# Designing a Minibinder for a Peptidase A2 Domain Protein

The target is a peptidase A2 domain-containing protein from the Patescibacteria group, and its partner is a minibinder of 76 residues.

Target sequence: MEFPYLQKDGQGFPVIQVTLHARSKEITVQALVDSGASFSVFRPEIAEYLGIQIERGKQVYLTGIGGRILGYMHKVSVTAGEKTFRCKIVFSKEFTVSFNLLGRDNFFMPFVVSFFEREKKTVLAAYEKL

Starting binder: QKSKKKFKKYPNYVEFPAKDKKGRKIRIRIYKDSNGNFFLIIIYPKGGPLFLEKDKKEVKKLLKENGISFKEVFEQ

Computed backbone of the complex, before any changes:
């Protein structure tokens, strides 16, 4: 499954669309595919819409250049391309970044993730199709 | 004292009915975070909602197109 880079301010970013499923609701979001991130971190407004009580998740600290922030890990069904699986998503009310991040644990586990910088596309290839 | 607003204001967002480019009825929620970033949830009658970031200029345009004052919603 191929995803064109998001063009913004003359640059392309490896942003994909994924759908989160929780309770009886779903929501489609854009997220940066970030091999430098250990965990996936999503905006708290998404949790509010899905009815996820953020603080009921497993408490985790997310380390960045500016220090640590407190987040809460939830297992959420995620659809990316043609694959639906239980994904670990951290929500944080301290998360000040305006976009969502897809990190290695465990979003990357079902896929070979390829960045085609020349063609400006991200490719997710499921292991059962390799 | 009775008025009919074109929008509903909640603690974390404002919500109003709108139409998409094809004339389909939708609902739009707009969140503003403490850093001044704006986020929309576009709720369709069928199919999954979309979560989008928008800048302030885009939010002002959207509200004006729906007869809603940005100042009334976000500056009061």
């Amino acid at each position: 499954m191929e995803f064109p880079y998001l063009q913004k301010d003359g640059q392309g970013f490896p942003v994909i669309q994924v759908t989160l499923h929780a309770r009886s609701k779903e929501i489609t979001v854009q997220a940066l595919v970030d091999s430098g991130a250990s965990f996936s971190v999503f905006r708290p407004e998404i949790a509010e819409y899905l009815g996820i009580q953020i603080e009921r998740g497993k408490q985790v600290y997310l380390t960045g250049i500016g220090g640590r922030i407190l987040g809460y890990m939830h297992k959420v069904s995620v659809t990316a391309g043609e694959k639906t699986f239980r994904c670990k998503i951290v929500f944080s009310k301290e998360f000040t970044v305006s976009f969502n991040l897809l990190g290695r644990d465990n979003f990357f586990m079902p896929f070979v993730v390829s960045f085609f910088e020349r063609e400006k596309k991200t490719v997710l290839a499921a292991y059962e199709k390799l | 004292q009775k008025s009919k607003k074109k929008f509903k204001k909640y603690p974390n967002y404002v919500e109003f009915p709108a139409k998409d480019k094809k004339g389909r009825k939708i609902r739009i929620r707009i969140y503003k975070d403490s850093n001044g970033n704006f986020f929309l949830i576009i709720i369709y009658p069928k199919g999954g909602p979309l979560f989008l970031e928008k800048d302030k200029k885009e939010v002002k345009k959207l509200l004006k197109e729906n007869g809603i004052s940005f100042k009334e919603v976000f500056e009061q």

The site on the target includes a strand around Ile27 and Thr28, a helix bearing Glu45, Ile46, Glu48 and Tyr49, and loops carrying Arg43 and Ser98. The binder meets it mainly with its third, fourth and fifth strands, the fifth pairing with the target strand through backbone hydrogen bonds.

However plausible, the structures and binding effects described here are computed predictions, not measurements. Each round makes substitutions in the baseline, the best design so far, which is initially the starting binder.

## Round 1

Binder arginine 29 changes to valine and phenylalanine 51 to serine. Arg29 rests against target Tyr49. Phe51, on the fifth strand, sits among target Ile27, Val29, Arg43, Glu45 and Ile46, and shares a backbone hydrogen bond with Thr28.

The model says the pair greatly weakens the interface, and it finds no reliable placement for the binder. Losing a well-surrounded ring is a likely cause, although the two effects cannot be separated.

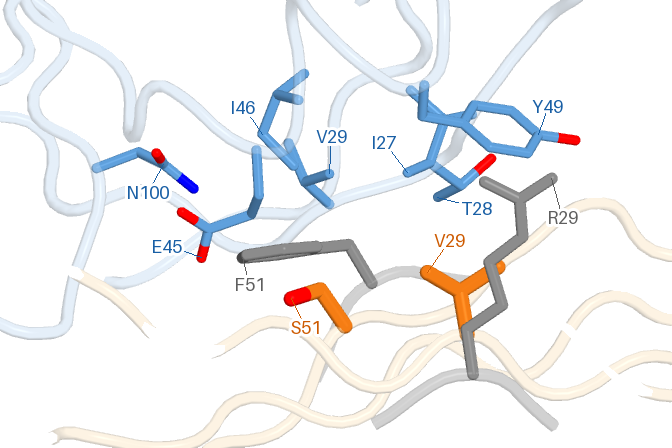
Phenylalanine 51 to serine and arginine 29 to valine, with old side chains in gray, new ones in orange, and target residues including Ile27, Glu45 and Tyr49 in blue. In every panel, a dashed line is a polar contact in that particular model; the discussion ignores those that don't recur across predictions.

## Round 2

Binder glutamine 1, a loop residue with no lasting target contact, changes to methionine.

After this substitution, the binder is expected to show about the same affinity as the baseline. Methionine also stays clear of the target, which probably explains the tie, and it is not kept.

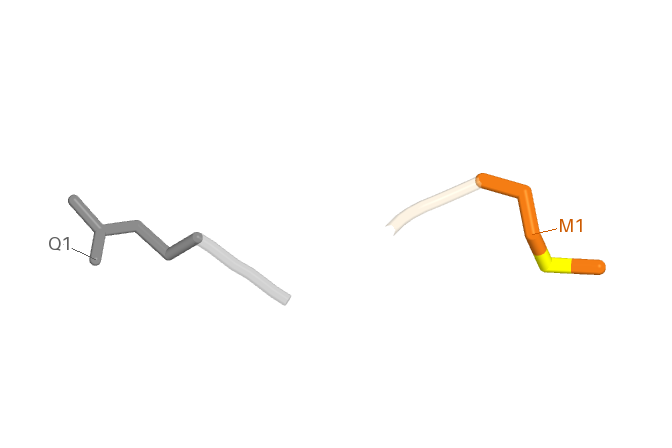
Glutamine 1 to methionine, with the old binder overlaid on the new pose and no target residue near enough to draw.

## Round 3

Binder lysine 56 changes to glutamate. It lies in the first helix and has no steady partner on the target.

The variant is predicted to behave much like the baseline, so lysine stays. Glutamate finds no partner either, suggesting that charge matters little at this position.

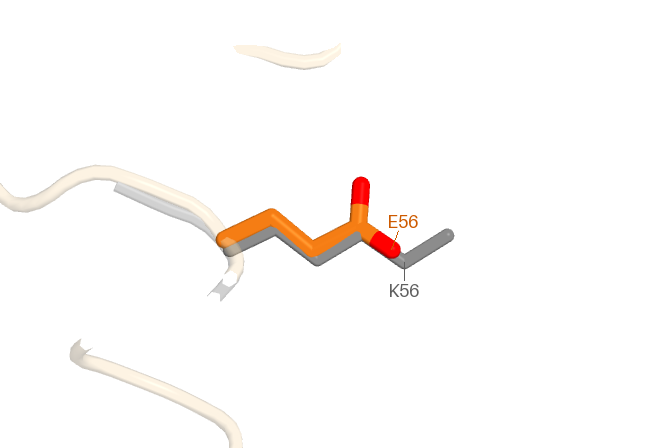
Lysine 56 to glutamate, with no target residue close enough to show.

## Round 4

Binder aspartate 33 changes to tyrosine. From the third strand, the aspartate forms a salt bridge with target Arg43.

Introducing tyrosine sharply decreases predicted affinity, and the binder's position becomes uncertain. A bulky, neutral ring cannot offer arginine a complementary charge, which may explain the loss.

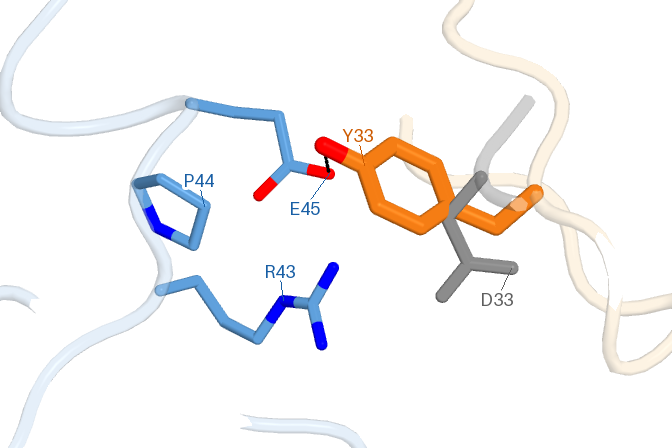
Aspartate 33 to tyrosine, with target Arg43, Pro44 and Glu45.

## Round 5

Binder asparagine 37 changes to serine and phenylalanine 51 to leucine. Asn37, on the fourth strand, touches target Ser98, while Phe51 lies between the target's strand and helix.

In the model, this variant's binding falls far short of the baseline, and no dependable complex emerges. Leucine is hydrophobic but branched, and may fit less well than a flat ring. The serine could also contribute.

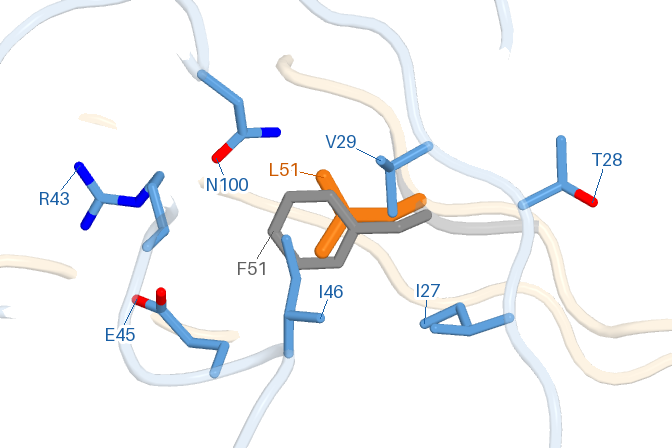
Phenylalanine 51 to leucine, with target residues including Ile27, Val29, Glu45 and Ile46.

## Round 6

Binder tyrosine 31 changes to lysine. This third-strand tyrosine leans on target Glu45 and hydrogen bonds to Glu48.

The model says lysine severely weakens the interface, leaving the bound arrangement unresolved. A positive charge looks attractive beside two glutamates, but a flexible chain apparently cannot replace the ring's broad, rigid surface.

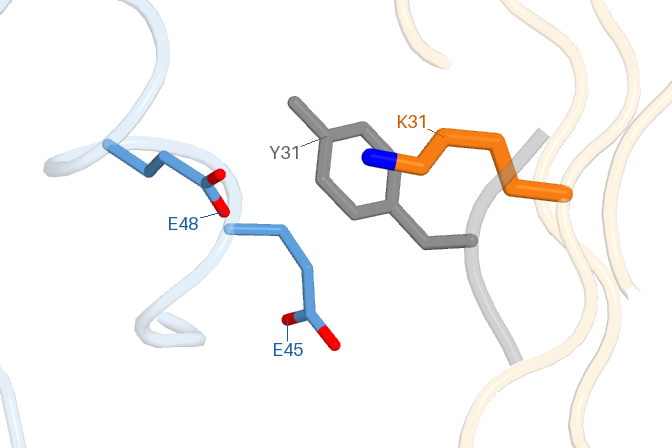
Tyrosine 31 to lysine, with target Glu45 and Glu48.

## Round 7

Binder tyrosine 31 changes to arginine and phenylalanine 51 to valine. Both rings touch target Glu45, with Tyr31 also reaching Glu48 and Phe51 meeting the hydrophobic Ile27, Val29 and Ile46.

After these substitutions, the binder is expected to show a large loss in affinity relative to the baseline. It cannot be placed with confidence. Removing both rings plausibly strips away much of the packing, though neither substitution can be blamed alone.

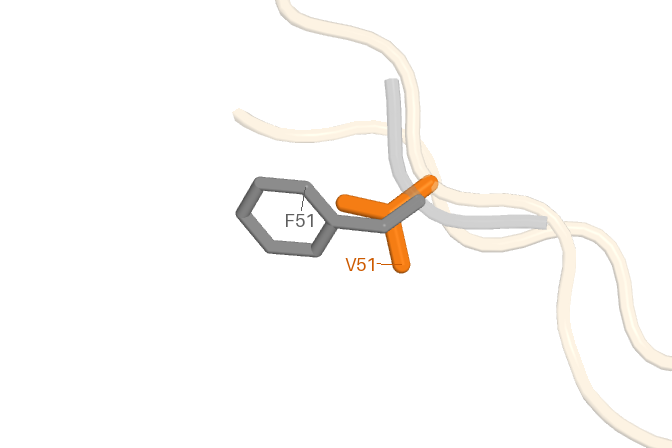
Phenylalanine 51 to valine, with the old binder overlaid on the new pose and no target residue within drawing range.

## Round 8

Binder phenylalanine 39 and glycine 48 both change to leucine. Phe39, on the fourth strand, lies against target Arg43 and Ser98. Gly48, on the fifth, only grazes target Glu26.

The variant is predicted to behave as a badly compromised binder, with no trustworthy docking geometry. Leucine 39 may miss the ring's contact with arginine, or leucine 48 may strain a backbone suited to glycine.

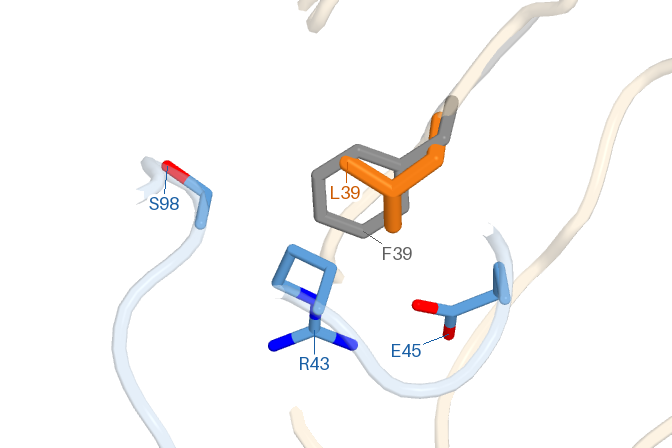
Phenylalanine 39 to leucine, with target Arg43, Glu45 and Ser98.

## Round 9

Binder aspartate 33, the salt-bridge partner of target Arg43, changes to leucine.

Introducing leucine greatly decreases computed affinity, and no convincing binding mode remains. Leucine is much nearer to aspartate in size than tyrosine is, so rounds 4 and 9 together point to lost charge more than added bulk.

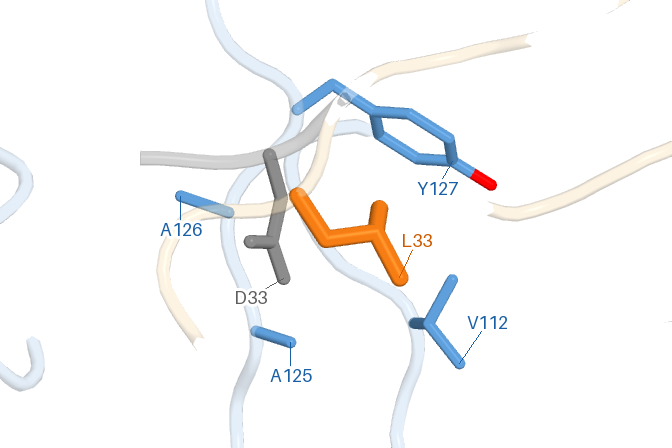
Aspartate 33 to leucine, with the old binder overlaid on the new pose and target Val112, Ala125, Ala126 and Tyr127 drawn.

## Round 10

Binder phenylalanine 39, which contacts target Arg43 and Ser98, changes to glutamine.

This variant's predicted binding underperforms the baseline by a wide margin. Glutamine keeps target Ser98 but loses Arg43, and the binder shifts. Binder Arg29 trades target Tyr49 for a salt bridge with Glu45, and binder Asn12 reaches target Thr96. Meanwhile, binder Asp33 and Asn37 lose their respective partners, Arg43 and Ser98. The ring may therefore help hold the arginine in place for its salt bridge.

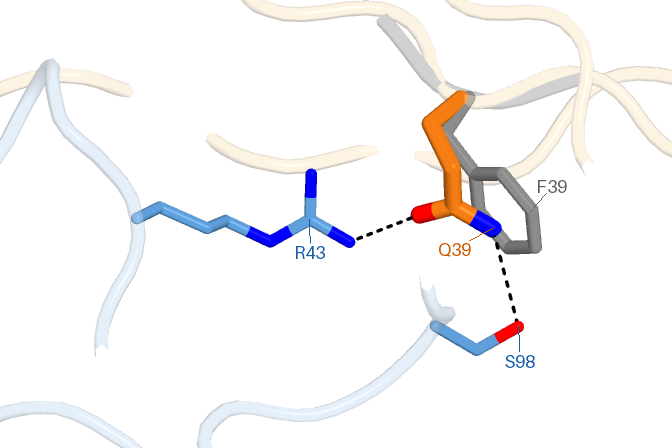
Phenylalanine 39 to glutamine, with target Arg43 and Ser98 and the old binder overlaid on the new pose.

## Round 11

Binder phenylalanine 51 changes to histidine. In the baseline, still the starting design, its ring contacts target Ile27, Val29, Arg43, Glu45 and Ile46.

The model says histidine greatly strengthens the interface, and this variant becomes the baseline. His51 retains those neighbors and the backbone bond to target Thr28, while adding a hydrogen bond to Glu45 and a backbone bond to Gln30. Elsewhere, binder Asp33 and Asn35 meet target Thr96, the latter with a hydrogen bond. Binder Arg29 and Ile41 lose target Tyr49, and binder Asn37 loses Ser98.

The pocket is partly hydrophobic and partly charged. Histidine probably suits it by preserving a flat ring while offering a polar nitrogen to the glutamate.

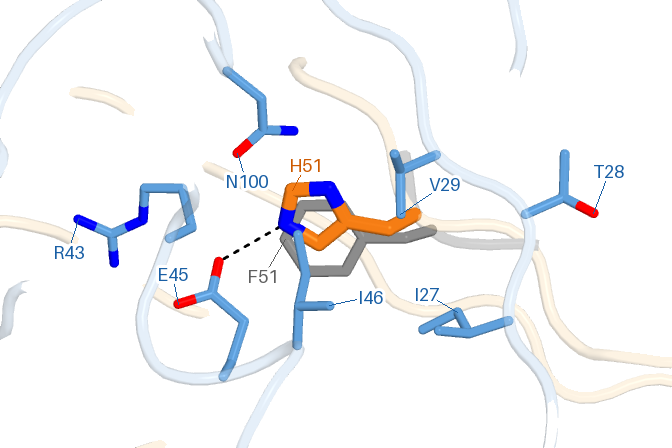
Phenylalanine 51 to histidine, with target residues including Ile27, Val29, Arg43, Glu45 and Ile46.

## Round 12

Binder leucine 50, on the fifth strand, changes to alanine. The leucine rests on target Thr28.

After this substitution, the binder is expected to show a loss in affinity relative to the baseline. Alanine scarcely reaches Thr28, suggesting that a larger nonpolar side chain reinforces the strand pairing.

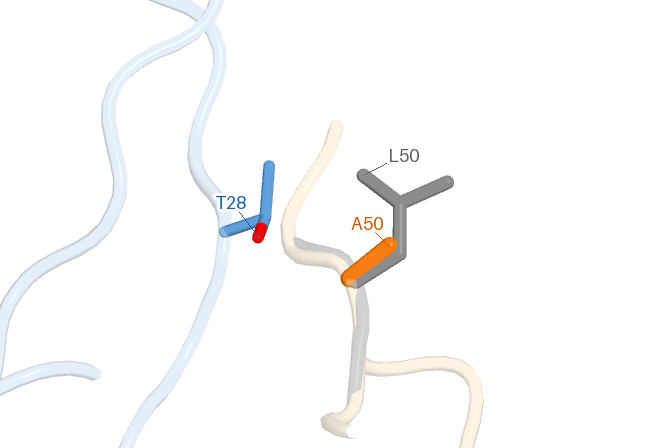
Leucine 50 to alanine, with target Thr28.

## Round 13

Binder asparagine 12 and histidine 51 both change to tyrosine. Asn12, in a loop, brushes target Glu48, while His51 occupies the pocket and hydrogen bonds to target Glu45.

The variant behaves in the model as a severely compromised binder, without a credible bound position. Tyrosine may be too long to reproduce histidine's fit, but an effect from position 12 cannot be excluded.

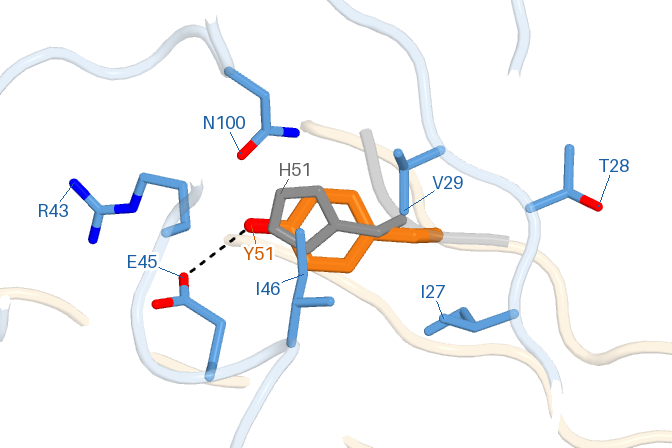
Histidine 51 to tyrosine, with target residues including Ile27, Val29, Glu45 and Ile46.

## Round 14

Binder aspartate 33 changes to glutamate and proline 49 to tryptophan. In this baseline, Asp33 lies against target Thr96. Pro49, on the fifth strand, touches target Ile27 and Tyr49 and bonds to the backbone of Thr28.

Introducing the pair sharply decreases predicted affinity. Glu33 forms a salt bridge with target Arg43, but Trp49 merely lies against Thr28, losing proline's backbone bond and hydrophobic neighbors. The binder shifts, gaining some contacts along the target helix, while its Asn35 leaves Thr96 and its Ile41 leaves Glu45. Tryptophan's bulk may disturb the strand pairing, though the longer acid could share responsibility.

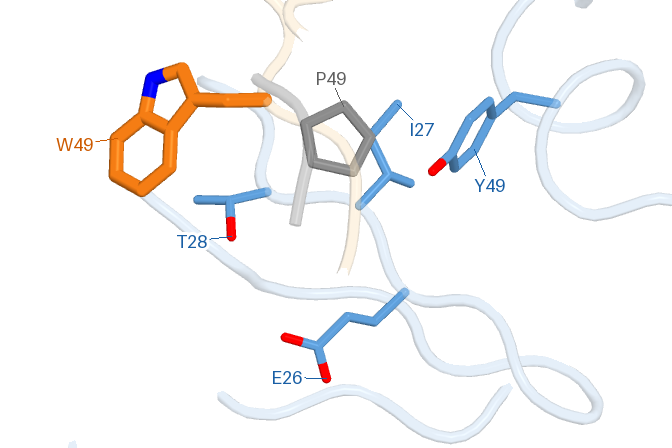
Proline 49 to tryptophan, with target Glu26, Ile27, Thr28 and Tyr49.

## Round 15

Binder serine 34, a loop residue in faint contact with target Thr96, changes to lysine.

This variant's modelled binding roughly parallels the baseline, so serine stays. Lysine makes fuller contact with Thr96, but a flexible side chain on this loop apparently adds little.

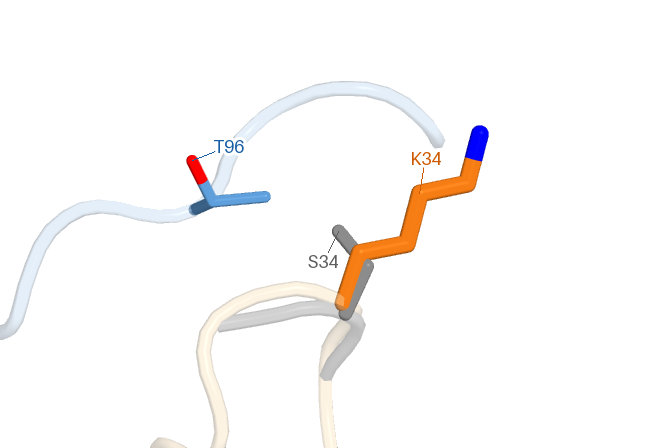
Serine 34 to lysine, with target Thr96.

## Round 16

Binder tyrosine 31 changes to lysine and leucine 50 to serine. The old residues sit against target Glu45 and Thr28, respectively.

The model says the pair greatly weakens the interface, and it cannot settle on a placement. Both may contribute, since this lysine was unfavorable alone in round 6, as was shortening Leu50 in round 12.

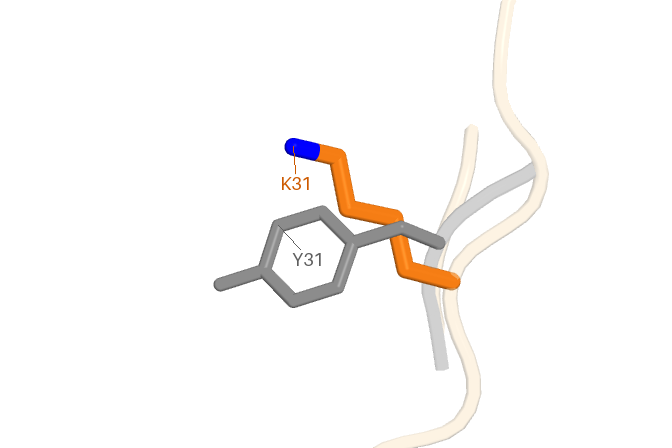
Tyrosine 31 to lysine, with the old binder overlaid on the new pose and no target residue near enough to show.

## Round 17

Binder leucine 50, the neighbor of target Thr28, changes to glutamine.

After this substitution, the binder is expected to show a large loss in affinity against the baseline. It adopts a different pose, in which glutamine has no lasting target contact. Alongside the alanine result, this suggests that the position needs nonpolar character as well as reach.

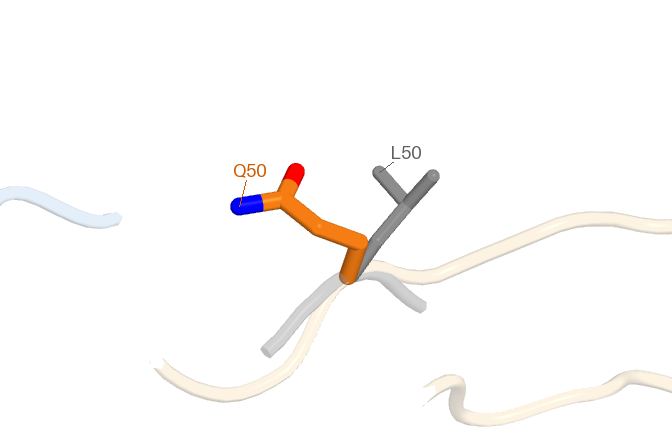
Leucine 50 to glutamine, with the old binder overlaid on the new pose and no target residue close enough to draw.

## Round 18

Binder asparagine 35 and proline 49 both change to alanine. Asn35, in a loop, touches and hydrogen bonds to target Thr96. Pro49 contacts target Ile27 and Tyr49 and pairs with the Thr28 backbone.

The variant is predicted to behave as an improved binder and becomes the baseline. Ala35 still touches Thr96 but gives up the hydrogen bonding. Ala49 keeps proline's contacts and adds a backbone bond to target Glu26, while binder Ile41 and Ile43 gain contact with target Tyr49.

Unlike proline, alanine has a backbone NH to donate, so extended strand pairing is a plausible explanation. Neither substitution is tested alone, however, and the credit belongs to the pair.

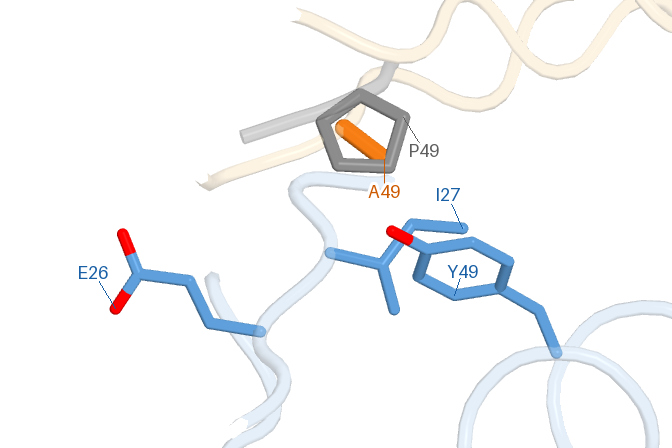
Proline 49 to alanine, with target Glu26, Ile27 and Tyr49.

## The resulting design

The best design overall comes from round 18 and carries asparagine 35 to alanine, proline 49 to alanine and phenylalanine 51 to histidine. It is predicted to bind far better than the start, with a confidently modelled interface.

Final binder: QKSKKKFKKYPNYVEFPAKDKKGRKIRIRIYKDSAGNFFLIIIYPKGGALHLEKDKKEVKKLLKENGISFKEVFEQ

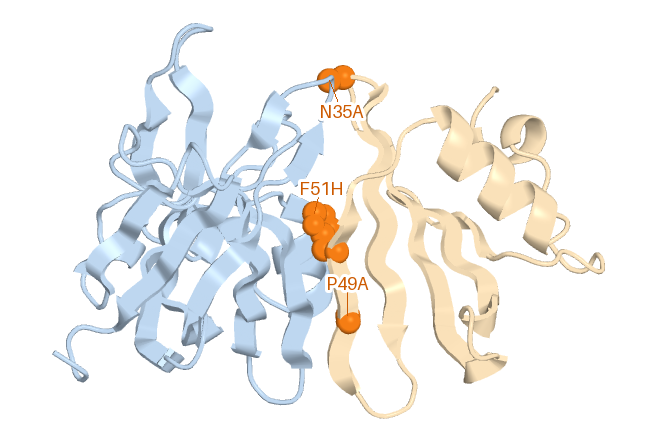
The whole final complex, with the target pale blue, the binder pale orange and side chains that differ from the start as orange spheres.

## What this target wants

The predictions favor a binder strand paired with the target backbone at Glu26 and Thr28. Along it, binder position 51 does best with histidine, a compact ring that meets target Ile27, Val29 and Ile46 while hydrogen bonding to Glu45. Position 50 favors a sizable nonpolar side chain such as leucine. Position 49 appears to suit a small residue with a free backbone NH, although that evidence comes from paired substitutions.

On the neighboring strands, the predictions favor tyrosine at 31 against target Glu45, phenylalanine at 39 against Arg43 and Ser98, and aspartate at 33, which forms a salt bridge with Arg43 in the final complex. Binder Ile41 and Ile43 cover target Tyr49, though neither is varied.

The substitutions to avoid, by these predictions, are lysine at 31, tyrosine or leucine at 33, glutamine at 39, and alanine or glutamine at 50. Tryptophan at 49 and serine, valine, leucine or tyrosine at 51 are also suspect, but each fares poorly in combination and is never tested alone.